Changing an antibody interface against a HIT-like protein

The starting design was an antibody Fv that sat across a helix, a strand and adjoining loops of the cell-cycle regulation HIT-like protein from Candidatus Kinetoplastibacterium. All structures and binding outcomes here were computed, not measured.

Target: MNDDCIFCKIIKKDLPAKIVFEDKEFIVFCDKNPIAKLHLLLVTRTHIESLQNISNNDSEWLGRMISIIPKLAIDNGCKDGFRIVSNAGINSGQEVPHLHFHILGGRDLHRKML

Starting design: VH: QVQLVQSGAEVKKPGSSVKVSCKASGYTFTSYLMHWVRQAPGQGLEWIGYIAPWNGQTEYNQKFKDKATITADESTNTAYMELSSLRSEDTAVYYCARLSTDRSYWGQGTLVTVSS VL: DIQMTQSPSTLSASVGDRVTITCSASSSVSWVHWYQQKPGKAPKLLIYTTDDLQSGVPARFSGSGSGTEFTLTISSLQPDDFATYYCHQDHGDDYTFGQGTKVEVK

The predicted pose of the binder on its target:
């Protein structure tokens, strides 16, 4: 845990968030500044800075992380499609250095990747 | 050392109001939620609400929404809870607390007694 | 909001006894926390996220459970363990406590 990290503070309940799902490995909450009708953040409870910091030894929990996304998207109205984005490192524009996936969806979602 | 020091016991008449204070030290007051929890005599713990001291945002248990008002003063590192229209059933010990998932810090409690 | 119901409300026990307290949630939660409170004192966090012991808590305390059913176990009750115990859940903005279980001298 990192006391200066906004996501670590949300995980510890030191900051409020609209939580959609949580277990001992992951937490999912609404982005406070959404860019799509559905905009969830899927976040590791362990403080890991980005995908730059993982290796082949992480495959099992990464598999579990990705596996929860389809049900989250369907349960939140996005059965017809969703986009997953993870920004890794400063050149990607990562603002919070804590591994997370954006889950984006809705009929108004921009069809071009960028 | 994190410390939460509350104001002293109060004896109040029905219909009046009371304001309990909670002064924080040993941590950055504006970086954590401050909760209020009550405990009536011989009863369990009830969550009242919290305040985010950095912007004044509050959340309340629906039971206490029209009873309690939580505020904070950043300049003195102090949270407040005001109880209005006091009734005998508002007699309880009132705690302020910083409630993280993996640690908690509690004030010593403030007994508010409402009697005629 | 999520209601937390503890069982039993009061438990009489002797030093050395194994004590088990249960907590039932009105809907599924991922974990609960356990607090201990002695008369005239503020609550003290014992166990967080179901089974993680807080620093300084004796190993005779343990927690388990999932979904809607959770337990606190004291493997061999000590004199210092006569107290009231509360389960607590903190999911979302819904912070609720069980009604408490008083463990008292038999």

With each chain numbered sequentially, the heavy chain met target Lys9, Lys12 and Asp14 to Pro16, while the light chain met Lys13, Glu22 to Lys24 and Arg45. Each design was compared with the best so far, called the parent sequence, and changes were carried forward only where stated.

The first design put leucine in place of heavy-chain Tyr50, which grazed target Pro16, and tryptophan in place of heavy-chain Ser100, which hydrogen-bonded to target Asp14. The modelled interaction got much weaker, and no reliable binding mode emerged. Tryptophan may have crowded a small polar site.

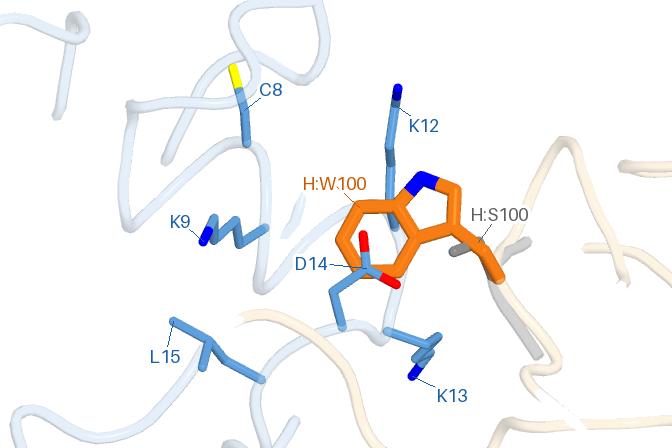
Tryptophan (orange) in place of heavy-chain Ser100 (gray), overlaid on the parent's pose near target Lys12 and Asp14 (blue). The close-ups each come from a single predicted structure, whose polar contacts are dashed; a bond that most other predictions lack is treated as absent in the text.

Next came serine in place of heavy-chain Thr30, which lacked a stable contact, and phenylalanine in place of light-chain His91, which lay against target Glu22. The modelled interaction strengthened, and both changes were kept. Ser30 stayed uninvolved, but Phe91 also reached target Ile19, suggesting a useful hydrophobic contact.

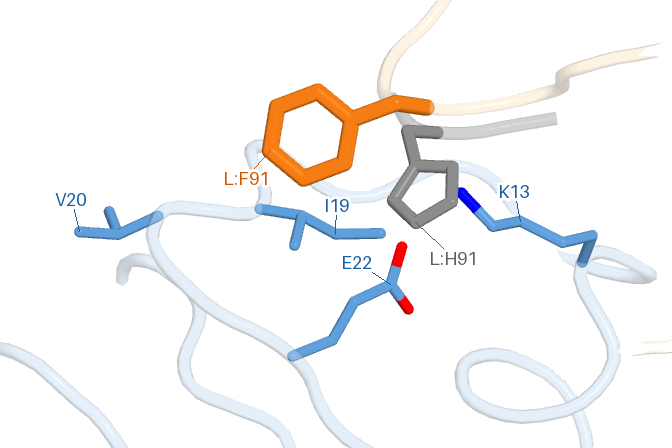
Phenylalanine in place of light-chain His91, near target Ile19 and Glu22.

Methionine went in place of heavy-chain Trp54, which covered target Leu15 and Pro16, and glutamate in place of light-chain Trp31, which covered target Glu22, Asp23 and Arg45. The modelled interaction became far weaker, with no dependable placement of the antibody. Lost aromatic surface and repulsion between acids were plausible causes.

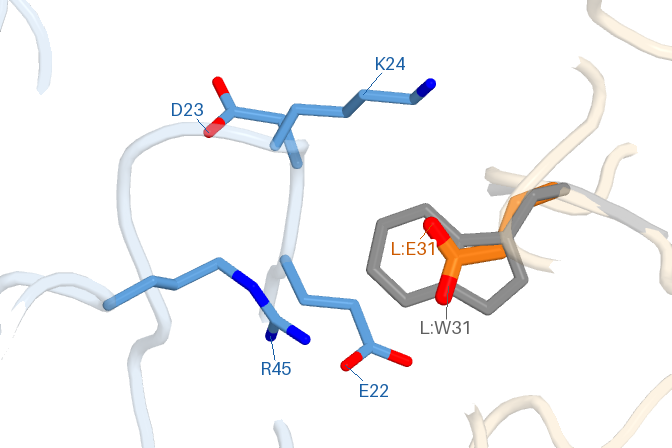
Glutamate in place of light-chain Trp31, overlaid on the parent's pose near target Glu22 and Asp23.

Another design had leucine in place of heavy-chain Ser100 and glycine in place of light-chain Ser30. These serines had hydrogen-bonded to target Asp14 and the Glu22 backbone, respectively. A much weaker modelled interaction followed. The docking was uncertain, perhaps because both hydroxyls were gone.

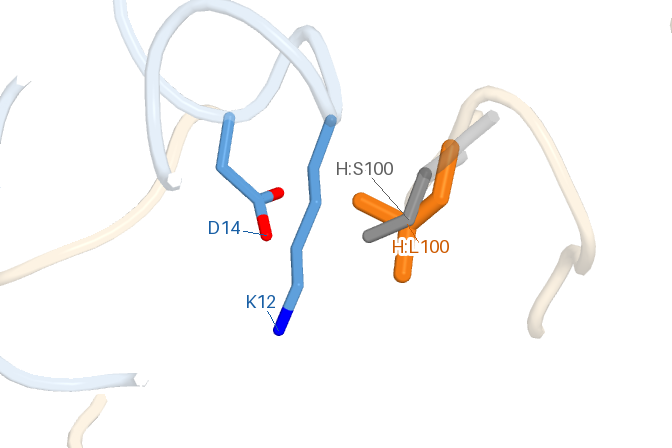
Leucine in place of heavy-chain Ser100, with target Lys12 and Asp14.

Three heavy-chain changes came together: glycine in place of Ser31, aspartate in place of Gln57 and isoleucine in place of Thr101. On the target, Ser31 had bonded to Lys9, Gln57 had brushed Pro16, and Thr101 had bonded to the Ile11 and Lys12 backbone. The modelled interaction got stronger, making this the parent sequence. Gly31 and Ile101 kept their backbone hydrogen bonds to Lys9 and Lys12, while Asp57 made no lasting contact. Threonine's hydroxyl seemed dispensable, but the contacts did not explain the gain.

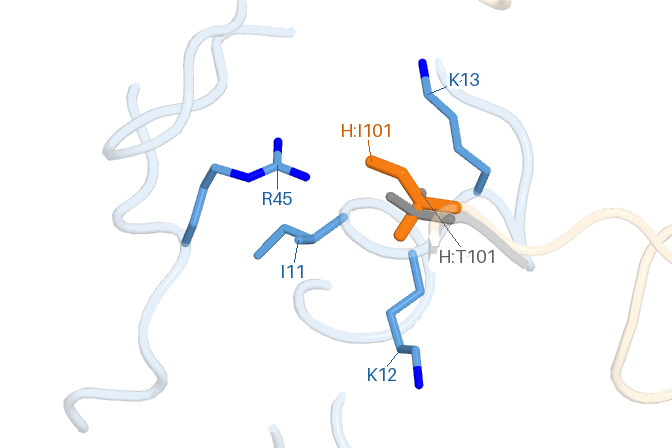
Isoleucine in place of heavy-chain Thr101, beside target Ile11 and Lys12.

Glycine was then tried in place of heavy-chain Ser100, the partner of target Asp14, with arginine in place of light-chain Phe91, which touched target Ile19 and Glu22. The modelled interaction weakened. Gly100 lost the hydrogen bond, and Arg91 traded packing for a bond to the target Val20 backbone, apparently too little compensation.

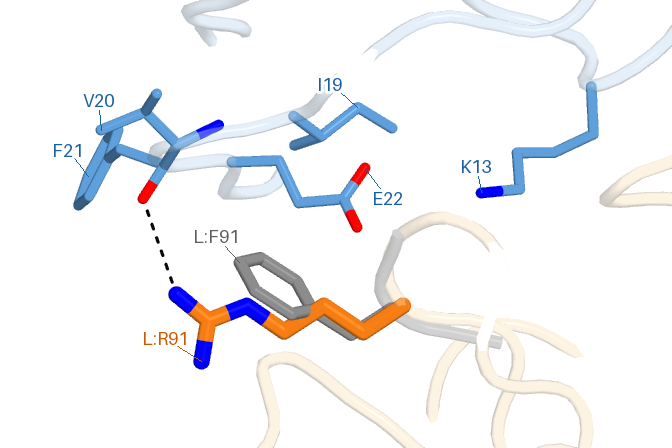
Arginine in place of light-chain Phe91, near target Ile19 to Glu22.

The next design put leucine in place of heavy-chain Ala52, which had no regular partner, and asparagine in place of light-chain Asp90, whose backbone bonded to target Lys13. This strengthened the modelled interaction, and both changes entered the parent sequence. Leu52 took over target Leu15 and Pro16 from heavy-chain Trp54. Asn90 kept its bond and rested against Lys13, now also contacted by light-chain Gly92 and Tyr95. A closer fit at either patch could have helped.

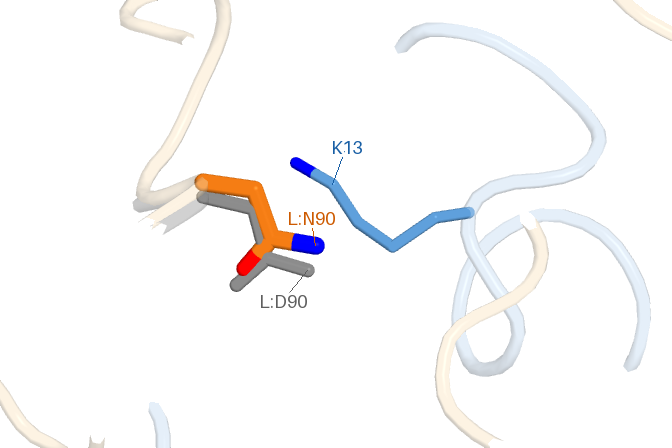
Asparagine in place of light-chain Asp90, beside target Lys13.

Phenylalanine in place of heavy-chain Leu52, which covered target Leu15 and Pro16, was paired with alanine in place of heavy-chain Asp102, by now salt-bridged to target Lys12. The modelled interaction weakened sharply. Phe52 kept the same partners, but the bridge disappeared, as did heavy-chain contacts with target Lys9. The missing charge, or displacement by the larger ring, may have been responsible.

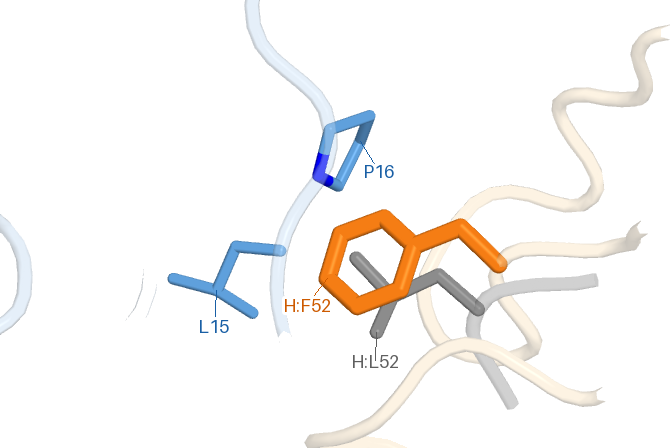
Phenylalanine in place of heavy-chain Leu52, against target Leu15 and Pro16.

A light-chain design had leucine in place of Trp31, which spanned target Glu22 to Lys24 and Arg45, and tryptophan in place of Tyr95, which touched target Lys13. The modelled interaction was essentially unchanged, so the parent sequence stood. Leu31 gave up only Arg45, and Trp95 still met Lys13, suggesting that both preserved the useful packing.

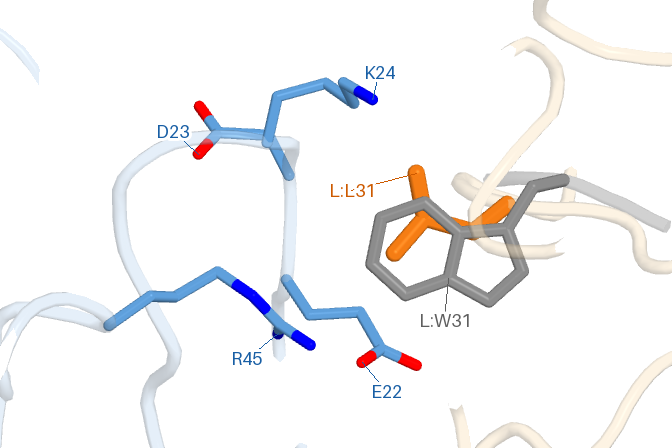
Leucine in place of light-chain Trp31, with target Glu22 to Lys24 and Arg45.

Histidine went in place of heavy-chain Ile101 and leucine in place of light-chain Asn90, which had held target Lys12 and Lys13, respectively. The result was a far weaker modelled interaction. Both backbone bonds survived, but light-chain Ser30 lost its bond to target Glu22, and light-chain Gly92 and Tyr95 lost Lys13. The new side chains may have unsettled neighbouring loops.

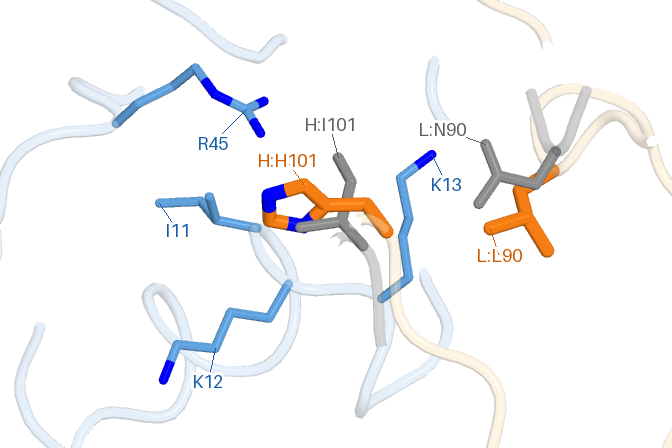
Histidine in place of heavy-chain Ile101 and leucine in place of light-chain Asn90, near target Lys12 and Lys13.

A heavy-chain design put arginine in place of Gly31, which bonded to target Lys9, and proline in place of Tyr32, which contacted target Asp3, Lys9 and Asp14. The modelled interaction got much weaker. Of those partners only Asp14 remained. It gained a salt bridge to heavy-chain Arg98, but the bridge to target Lys12 broke. Proline's rigidity or arginine's bulk may have reshaped the loop.

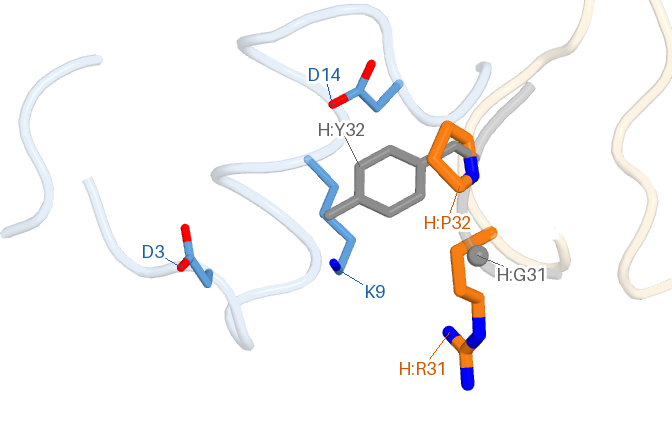
Arginine and proline in place of heavy-chain Gly31 and Tyr32, with target Asp3, Lys9 and Asp14.

Arginine in place of heavy-chain Leu99, which skimmed target Lys12 and Lys13, accompanied glycine in place of light-chain Asp52, salt-bridged to target Lys24. The modelled interaction weakened greatly. Arg99 made only marginal contact, the bridge vanished, and packing around Lys13 thinned. A more positive surface probably suited these lysines poorly.

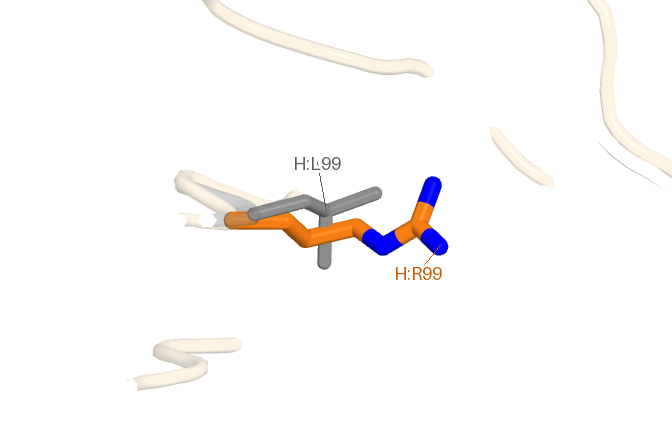
Arginine in place of heavy-chain Leu99, with no target residue near enough to draw.

Tyrosine went in place of heavy-chain Arg98, which grazed target Asp14, with aspartate in place of light-chain Ser30 and arginine in place of light-chain Gly92, previously bonded to target Glu22 and Lys13. The modelled interaction came out far weaker. Tyr98 bonded to Asp14, but heavy-chain Ser100 no longer did. Both light-chain bonds were lost, and Asp30 sat close to Glu22, probably repelling it.

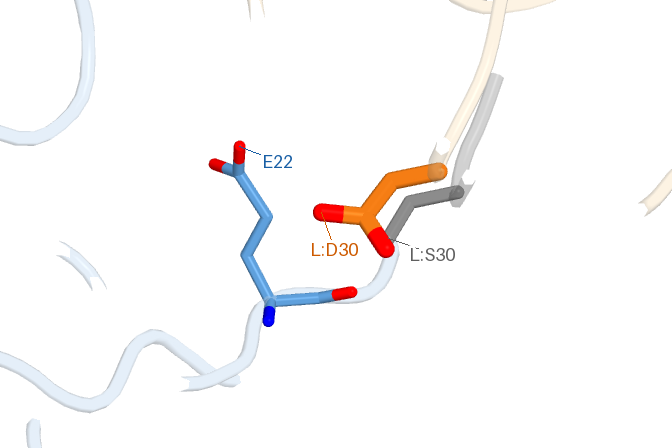
Aspartate in place of light-chain Ser30, beside target Glu22.

Another light-chain design had tyrosine in place of Trp31, which covered target Glu22 to Lys24 and Arg45, and aspartate in place of Asn90, the partner of target Lys13. The modelled interaction got weaker. Tyr31 hydrogen-bonded to Glu22 but lost the other partners, while Asp90 kept Lys13 and brought negative charge near Glu22. Either reduced coverage or repulsion could explain the decline.

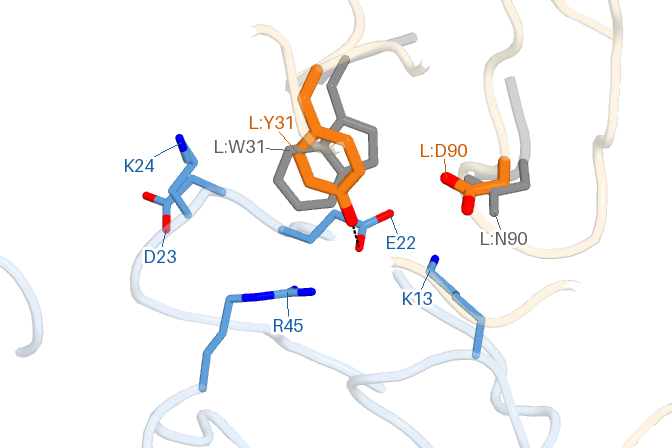
Tyrosine and aspartate in place of light-chain Trp31 and Asn90, near target Lys13 and Glu22.

Glycine was put in place of heavy-chain Tyr50, which rested on target Pro16, and tyrosine in place of both light-chain Asp52, bridged to target Lys24, and light-chain Phe91, lying along target Ile19 to Glu22. The modelled interaction became much weaker. Gly50 and Tyr52 made no persistent contacts, and Tyr91 retained only Glu22. Lost hydrophobic packing and broken salt bridges to target Lys24 and Lys12 probably contributed.

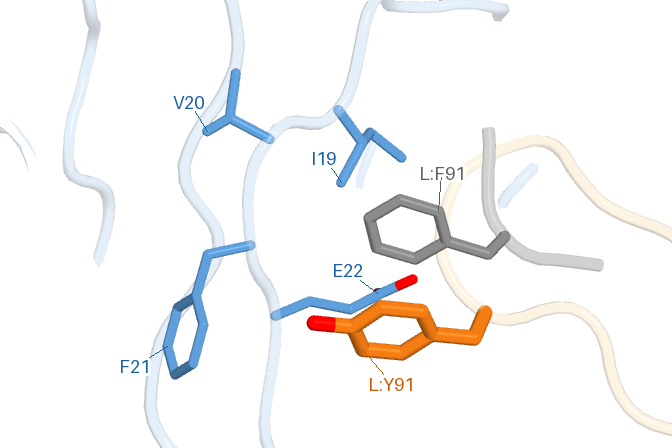
Tyrosine in place of light-chain Phe91, near target Ile19 to Glu22.

The best design carried heavy-chain Ser30, Gly31, Leu52, Asp57 and Ile101 with light-chain Asn90 and Phe91. Its interface was confidently predicted, and its modelled interaction was far stronger than at the start.

Final design: VH: QVQLVQSGAEVKKPGSSVKVSCKASGYTFSGYLMHWVRQAPGQGLEWIGYILPWNGDTEYNQKFKDKATITADESTNTAYMELSSLRSEDTAVYYCARLSIDRSYWGQGTLVTVSS VL: DIQMTQSPSTLSASVGDRVTITCSASSSVSWVHWYQQKPGKAPKLLIYTTDDLQSGVPARFSGSGSGTEFTLTISSLQPDDFATYYCHQNFGDDYTFGQGTKVEVK

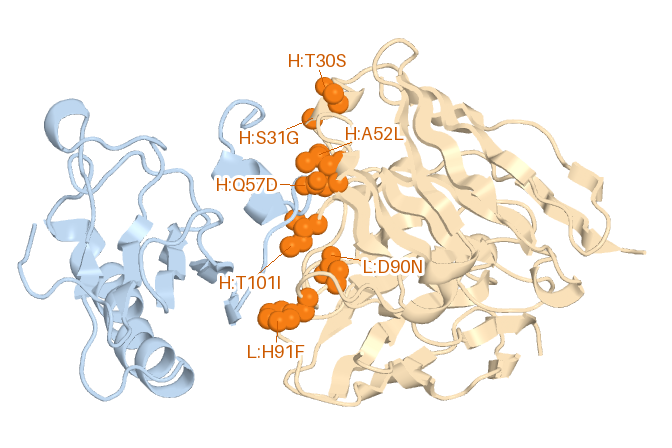
The final complex, with the target pale blue, the antibody pale orange and changed side chains as orange spheres.

The predictions favored hydrophobic cover at two patches: heavy-chain Leu33, Tyr50 and Leu52 around target Leu15 and Pro16, and light-chain Phe91 along target Ile19 to Glu22. They favored acids at heavy-chain 102 and light-chain 51 and 52, facing target Lys12 and Lys24, and a small hydrogen-bonding serine at heavy-chain 100 for target Asp14. Near target Glu22 they preferred neutral light-chain residues: Ser30, Asn90, and tryptophan or leucine at 31. Heavy-chain Gly31, Tyr32 and Ile101 and light-chain Gly92 completed the hold on target Lys9, Lys12 and Lys13.

Because changes always came in groups, these individual preferences remained inferences. Together, the predictions argued against acids beside target Glu22, bulk at heavy-chain 100, proline at heavy-chain 32 and removal of the salt bridges.